Q: What chemical problem does this site pose for a nanobody?

A: The target, an OmpR/PhoB-type domain-containing protein from Streptococcus, presents helices and loops where aromatic and aliphatic side chains lie among polar ones. A binder must cover the greasy patches without stranding hydrogen-bonding groups. All structures and outcomes here are model predictions, untested by experiment.

Q: Here are the sequences, numbered sequentially rather than by an antibody scheme.

Target: MDLGDLVIYHVTHEVHIGDRSLELTVKSFELLWILASNPERAFSKTELYEKVWQEEYVDDSNTLNVHIYALRQELTKYTNSNTPAIKTVWGLGYKMERPRD

Starting nanobody: QVQLQESGGGLVQAGGSLRLSCAVSGSTFPIIFVDWYRQAPGKQRELVASLEGDTIADYADSVKGRFTITRDNAKNTVYLQMNSLKPEDTAVYYCHARSYDLSRYILKGQYWGQGTQVTVSS

A model of the two together, with the target as the first chain:
Amino acid sequence: MDLGDLVIYHVTHEVHIGDRSLELTVKSFELLWILASNPERAFSKTELYEKVWQEEYVDDSNTLNVHIYALRQELTKYTNSNTPAIKTVWGLGYKMERPRD
Amino acid sequence: QVQLQESGGGLVQAGGSLRLSCAVSGSTFPIIFVDWYRQAPGKQRELVASLEGDTIADYADSVKGRFTITRDNAKNTVYLQMNSLKPEDTAVYYCHARSYDLSRYILKGQYWGQGTQVTVSS
Repeated sequence: MDLGDLVIYHVTHEVHIGDRSLELTVKSFELLWILASNPERAFSKTELYEKVWQEEYVDDSNTLNVHIYALRQELTKYTNSNTPAIKTVWGLGYKMERPRD
Repeated sequence: QVQLQESGGGLVQAGGSLRLSCAVSGSTFPIIFVDWYRQAPGKQRELVASLEGDTIADYADSVKGRFTITRDNAKNTVYLQMNSLKPEDTAVYYCHARSYDLSRYILKGQYWGQGTQVTVSS
């Protein structure tokens, strides 16, 4: 699957931005896959957490938020590519923006 | 030890502006989440604005368009710019920070400042 310079191989759990390979944990990969597979779709924190952790969301430890933070850092590490961004939807959760061009 | 020092509170007339600061020191782990809360007399503490890293995560509906949360990583300081202040904004404002071990996705600590009083007169 391609979204701008972001390329994801779900079968092999491989993620590339241009020539670079990203090393992601299983949870971070699944978050990226859900978001990137549905560009512009806003996901609630509850929905993302339950899809990836497969357990009831409990608003206590910011587990999802920390994984989103870490994933953003990896996606924005190099700024000269056509890389999609994860945007916060205030009061709801997150979405992946389609890259511009 | 991790310390949060709020400053910038005071007395201001309605329609005025204040900028609160929350300076963070002593942390060996990244401070990832920083929030501003407020508590008016006789009311529960409520979230005002929230940052996730450098990204705005939320604002309370009552302050949207009037308050802005920002972060200066070089100074380890988070700001709350408060414009068009109303008497209803009168409260003690608290900074809340959370640090994480990102290699293990583990919360390392939660920290509160002592608070700074904001009083808005009509």

With this nanobody as the reference, what does D58Y/Y100Q do?

A: The binder's Asp58 grazes the target's Trp90 and Gly91, while its Tyr100 rests on Val66 and hydrogen-bonds to the Ser61 backbone. The design ranks far lower. No reliable pose emerges, but glutamine may cover Val66 less well than a ring.

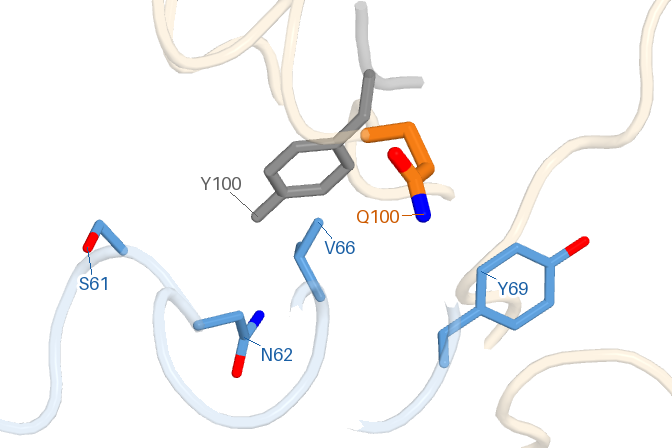
Y100Q near target Ser61, Asn62, Val66 and Tyr69, with the old side chain gray, the new one orange and target residues blue. Only one of the repeated predictions is pictured each time, with dashes for its possible hydrogen bonds; a bond that most other predictions lack is treated as absent in the text.

Q: And I32T/D58F?

A: Binder Ile32 lies against target Tyr69, and Asp58 skims Trp90. Predicted binding is sharply reduced. The pose is uncertain; threonine may be too polar, or phenylalanine too bulky.

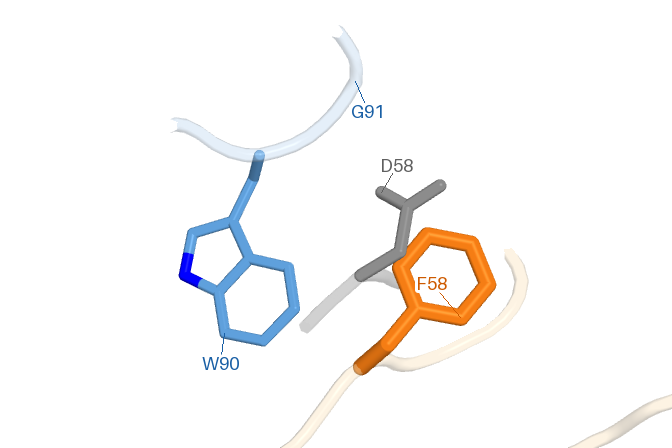
D58F beside target Trp90 and Gly91.

Q: What about E52Y/Y59D?

A: Binder Glu52 forms a salt bridge with target Lys45 and hydrogen-bonds to Asn65 and Tyr94, while binder Tyr59 leans on Trp90. This is expected to be a much weaker binder. It has no dependable pose, and burying aspartate against tryptophan could be costly.

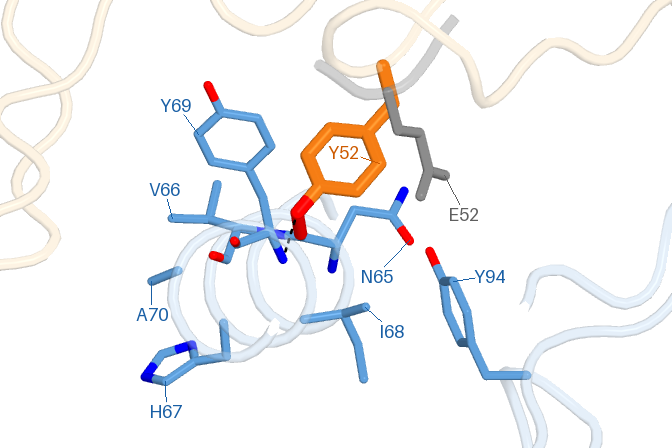
E52Y with target Asn65, Tyr69 and Tyr94.

Q: How does I32V/I56L/L102F fare?

A: Binder Ile32 and Leu102 both touch target Tyr69, and Ile56 meets Trp90 through packing and a backbone hydrogen bond. The modelled interaction gets much weaker. No clear pose results. All three stay hydrophobic, so shape probably matters.

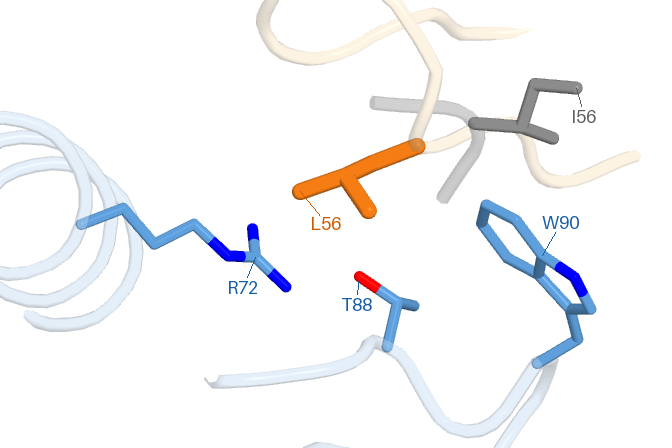
I56L near target Arg72, Thr88 and Trp90.

Q: What happens with E52I/Y59V?

A: These replace the glutamate paired with target Lys45 and the ring on Trp90. The design ranks lower. Its placement is unresolved, though isoleucine may suit the polar surroundings of Asn65 poorly.

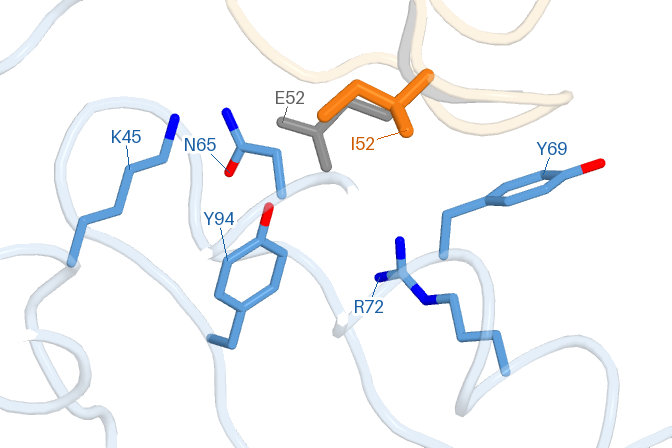
E52I among target Lys45, Asn65 and Tyr94.

Q: And E52H/Y59F/R98K?

A: The same two positions change, along with binder Arg98, which brushes target Asn62. Predicted binding is improved, making this the reference. His52 packs against Asn65, Phe59 stays on Trp90, and Lys98 remains marginal. The salt bridge and hydrogen bonds of Glu52 disappear, as do Tyr100's bond to Ser61 and Tyr105's contact with Thr25. The salt bridge thus seems dispensable, but the contacts do not explain the gain.

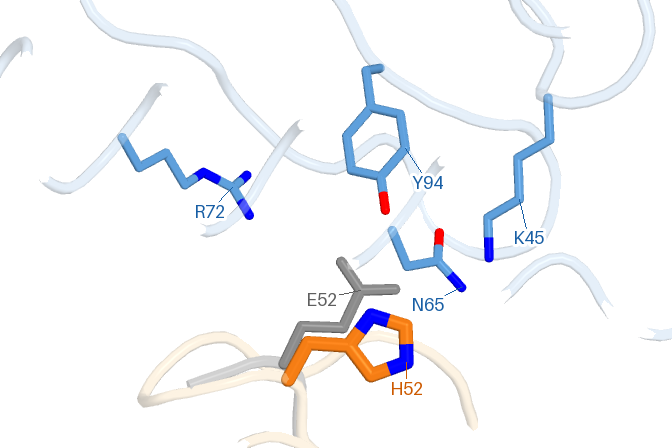
E52H with target Lys45, Asn65, Arg72 and Tyr94.

Q: What does Y100W/Y105S do?

A: Binder Tyr100 sits on target Val66, while Tyr105 covers Val66, His67 and Ala70 and hydrogen-bonds to Ser28. The pair is predicted to weaken binding greatly. No convincing pose remains; serine probably leaves that patch bare, and tryptophan may crowd it.

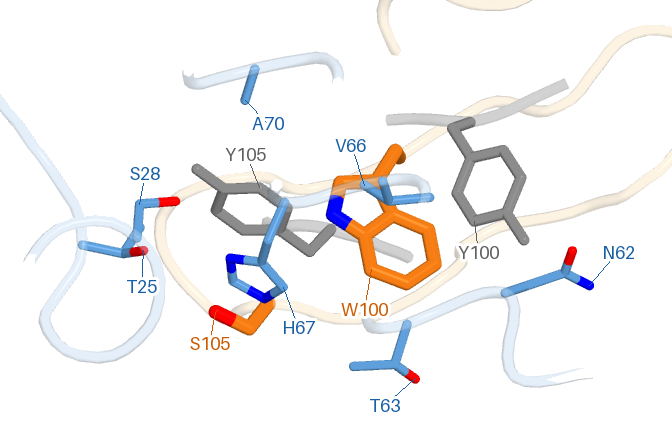
Y105S and Y100W near target Ser28, Val66, His67 and Ala70.

Q: And F59Y/L102Y?

A: Binder Phe59 contacts target Trp90, and Leu102 contacts Tyr69. The design ranks far lower, without a settled pose. Tyr59 worked in the starting pose, so suspicion falls more on the larger side chain at 102.

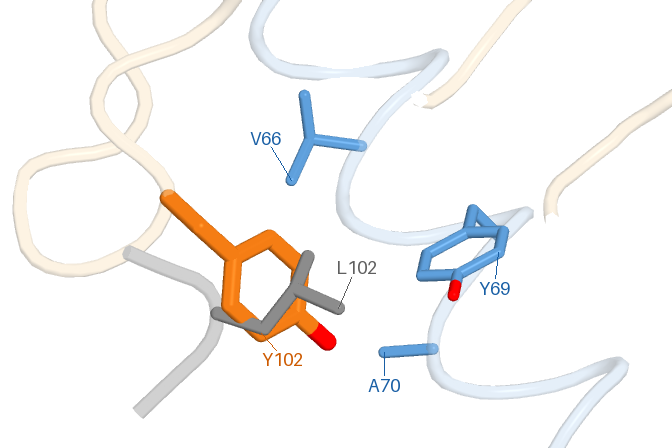
L102Y beside target Val66, Tyr69 and Ala70.

Q: What about G53K/L102P/Y105L?

A: Binder Gly53 just reaches target Tyr69, Leu102 presses on it, and Tyr105 spans Val66, His67 and Ala70. Predicted binding is heavily reduced. The model cannot place it confidently. Proline could distort CDR3, leucine offers less surface, and lysine needs room.

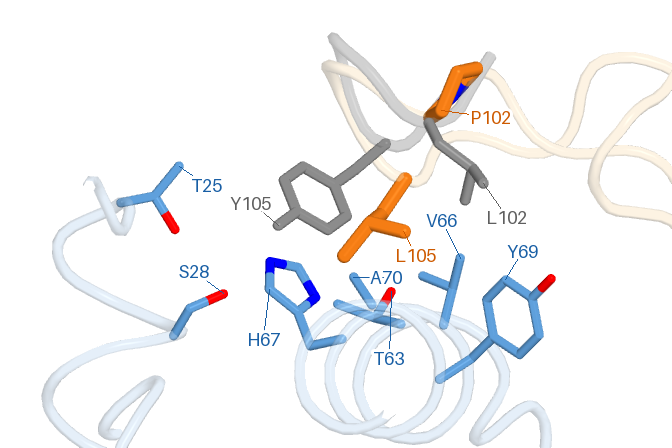
Y105L and L102P near target Val66, His67, Tyr69 and Ala70.

Q: How does F33Y/G53V/F59L do?

A: Binder Phe33 rests on target Asn62, Asn65 and Val66, with Gly53 near Tyr69 and Phe59 on Trp90. A much weaker binder is expected. The pose is indeterminate, but an added hydroxyl or valine branch could crowd the helix.

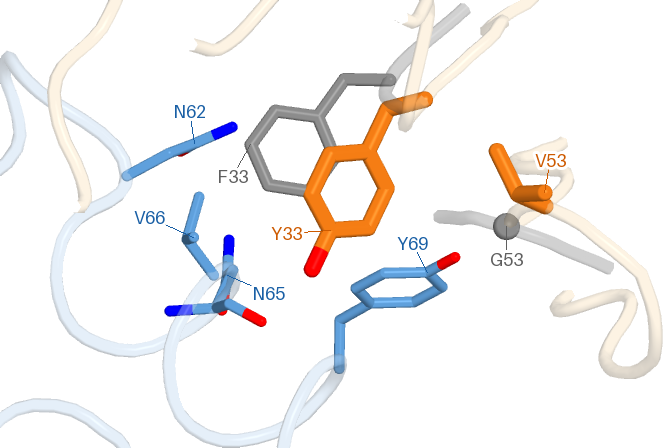
F33Y and G53V by target Asn62, Asn65, Val66 and Tyr69.

Q: And T28I/Y100F?

A: Binder Thr28 has no lasting target contact, and Tyr100 lies on Val66. The modelled interaction gets stronger, and this becomes the reference. Phe100 touches Asn62 as well as Val66, while Ile28 still has no steady partner. With the Ser61 bond already gone, shedding the hydroxyl may ease burial, though the two substitutions are not separated.

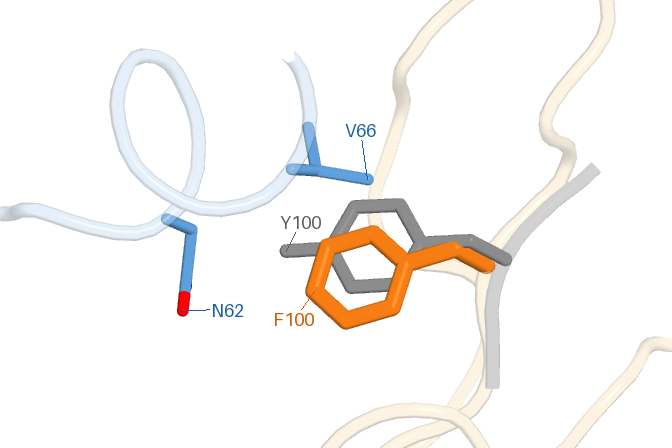
Y100F against target Asn62 and Val66.

Q: What does I56L/F59V do?

A: Binder Ile56 and Phe59 both touch target Trp90, Ile56 also through a backbone hydrogen bond. Predicted binding is essentially unchanged, so the reference stays. Both new residues pack against Trp90, although the hydrogen bond is lost. Position 59 apparently needs no ring.

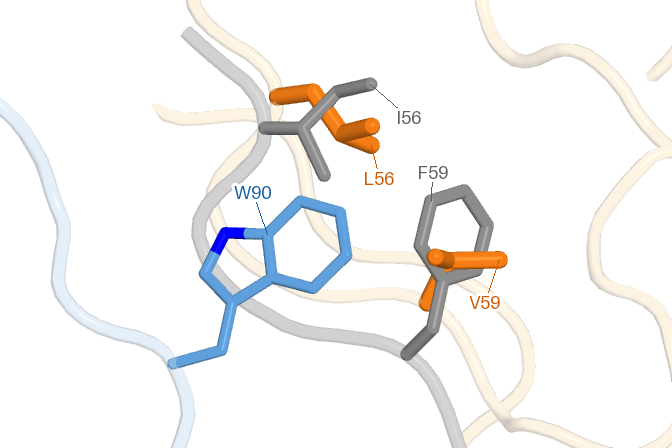
I56L and F59V beside target Trp90.

Q: What about I32T/F33I?

A: Binder Ile32 meets target Tyr69, and Phe33 meets Asn65 and Val66. This design ranks far lower. No trustworthy pose appears, perhaps because both substitutions shrink the hydrophobic surface of CDR1.

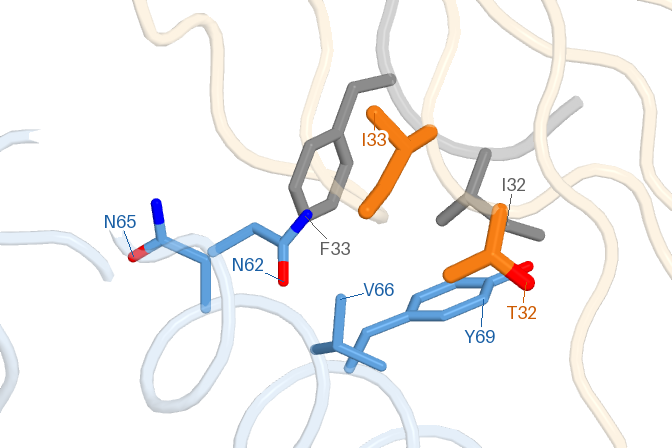
F33I and I32T near target Asn62, Asn65, Val66 and Tyr69.

Q: And I56W/F59L?

A: These again replace binder Ile56 and Phe59, both on target Trp90. The pair is predicted to strengthen binding and is carried forward as the reference. Trp56 lies against Tyr69, Arg72 and Gln73, while Leu59 only skims Trp90. Elsewhere in the binder, Phe33 gains Tyr69, framework Leu47 reaches Trp90, and Asp58 hydrogen-bonds to Thr88. The broad indole plausibly suits those long helix side chains and reseats the binder, although Leu59 may contribute.

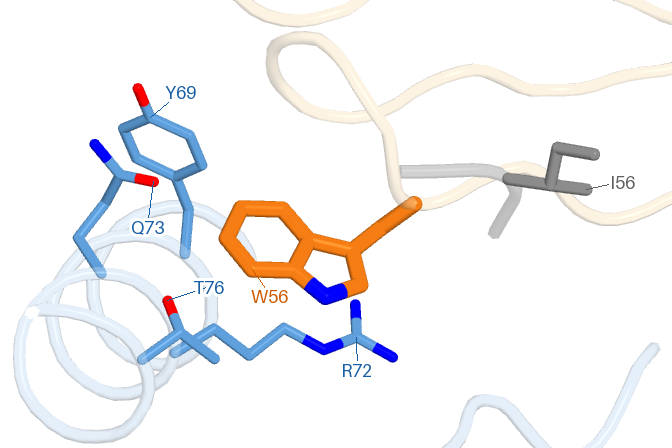
I56W with target Tyr69, Arg72, Gln73 and Thr76.

Q: How does S50Y/Y105Q fare?

A: Binder Ser50 lightly touches target Trp90, and Tyr105 covers Thr25, Val66, His67 and Ala70. The modelled interaction gets far weaker. The pose is unreliable; like serine and leucine, glutamine may be unable to replace the flat ring.

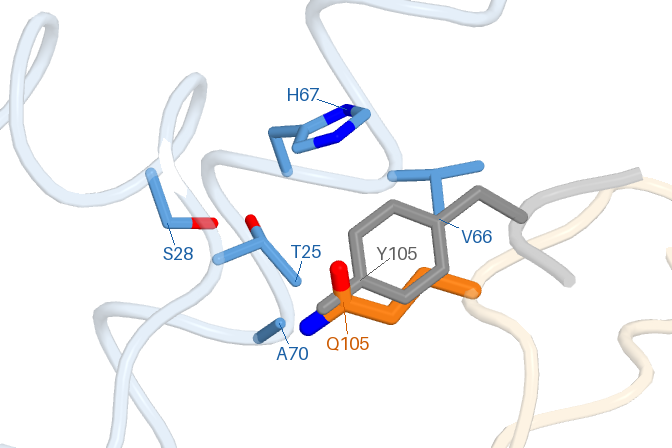
Y105Q near target Thr25, Val66, His67 and Ala70.

Q: And S50Y/G53L?

A: Binder Ser50 and Gly53 sit at the edges of target Trp90 and Tyr69, respectively. Predicted binding is greatly reduced. There is no firm pose, and these small residues may simply have no room to grow.

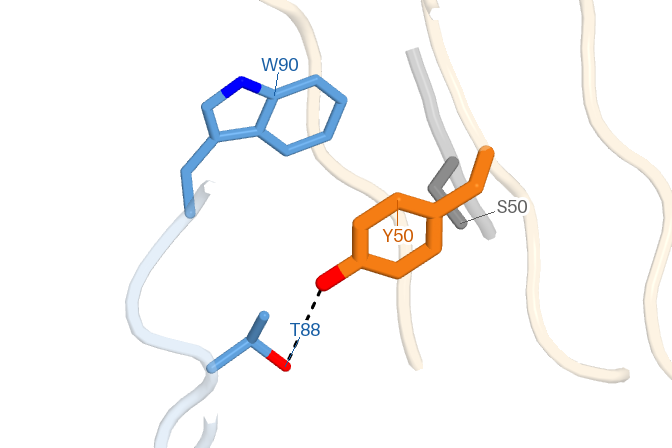
S50Y beside target Thr88 and Trp90.

Q: What about F33Y/D58F/L107Y?

A: Binder Phe33 contacts target Asn65, Val66 and Tyr69. Asp58 hydrogen-bonds to Thr88 and rests on Trp90, and Leu107 grazes Asn62. The design ranks far lower, with no credible pose. Phenylalanine cannot keep aspartate's hydrogen bond, and either tyrosine could add crowding.

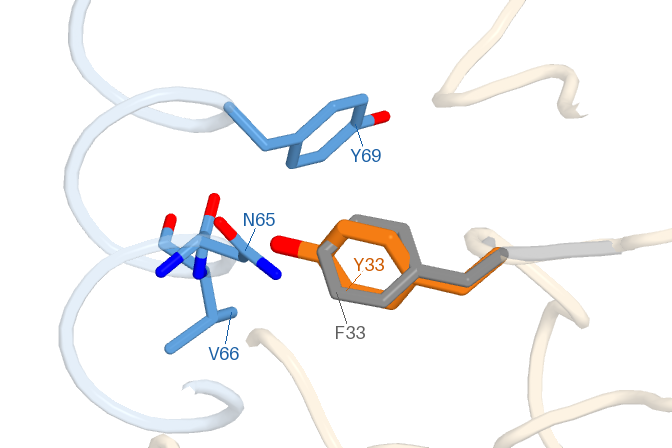
F33Y near target Asn65, Val66 and Tyr69.

Q: Which design is best overall?

A: The one carrying T28I/E52H/I56W/Y59L/R98K/Y100F. It ranks far higher than the start, and its predicted interface is moderately confident.

Final nanobody: QVQLQESGGGLVQAGGSLRLSCAVSGSIFPIIFVDWYRQAPGKQRELVASLHGDTWADLADSVKGRFTITRDNAKNTVYLQMNSLKPEDTAVYYCHAKSFDLSRYILKGQYWGQGTQVTVSS

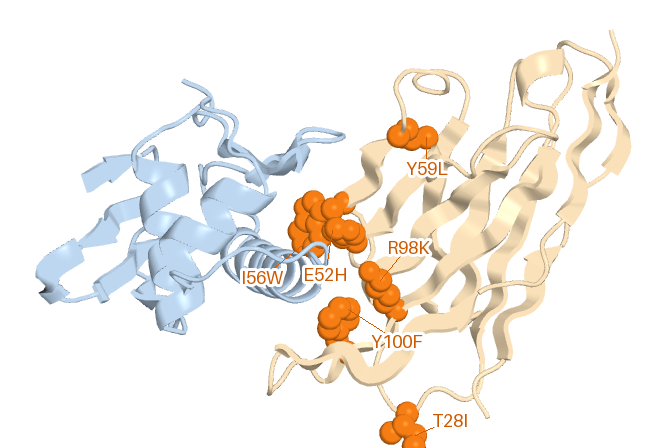
The final complex, with the target pale blue, the binder pale orange and side chains that differ from the start as orange spheres.

Q: What does this target want from a binder?

A: The predictions favor hydrophobic and aromatic cover along the helix from Asn62 to Gln73. Binder Ile32, Phe33, Trp56 and Leu102 surround target Tyr69, while Phe33, Phe100 and Tyr105 cover Val66, with Tyr105 extending to Thr25, His67 and Ala70. Target Trp90 is met by binder Leu47, Asp58 and Ala60, and position 59 can be aliphatic. Polar residues complete the fit, with binder His52 against Asn65, Asp58 hydrogen-bonded to Thr88, and Lys98 to Asn62.

The predictions disfavor enlarging binder Ser50 or Gly53, putting a ring at 58, removing the ring at 105, and altering Ile32, Phe33 or Leu102. Every design combines substitutions, so each of these preferences is an inference.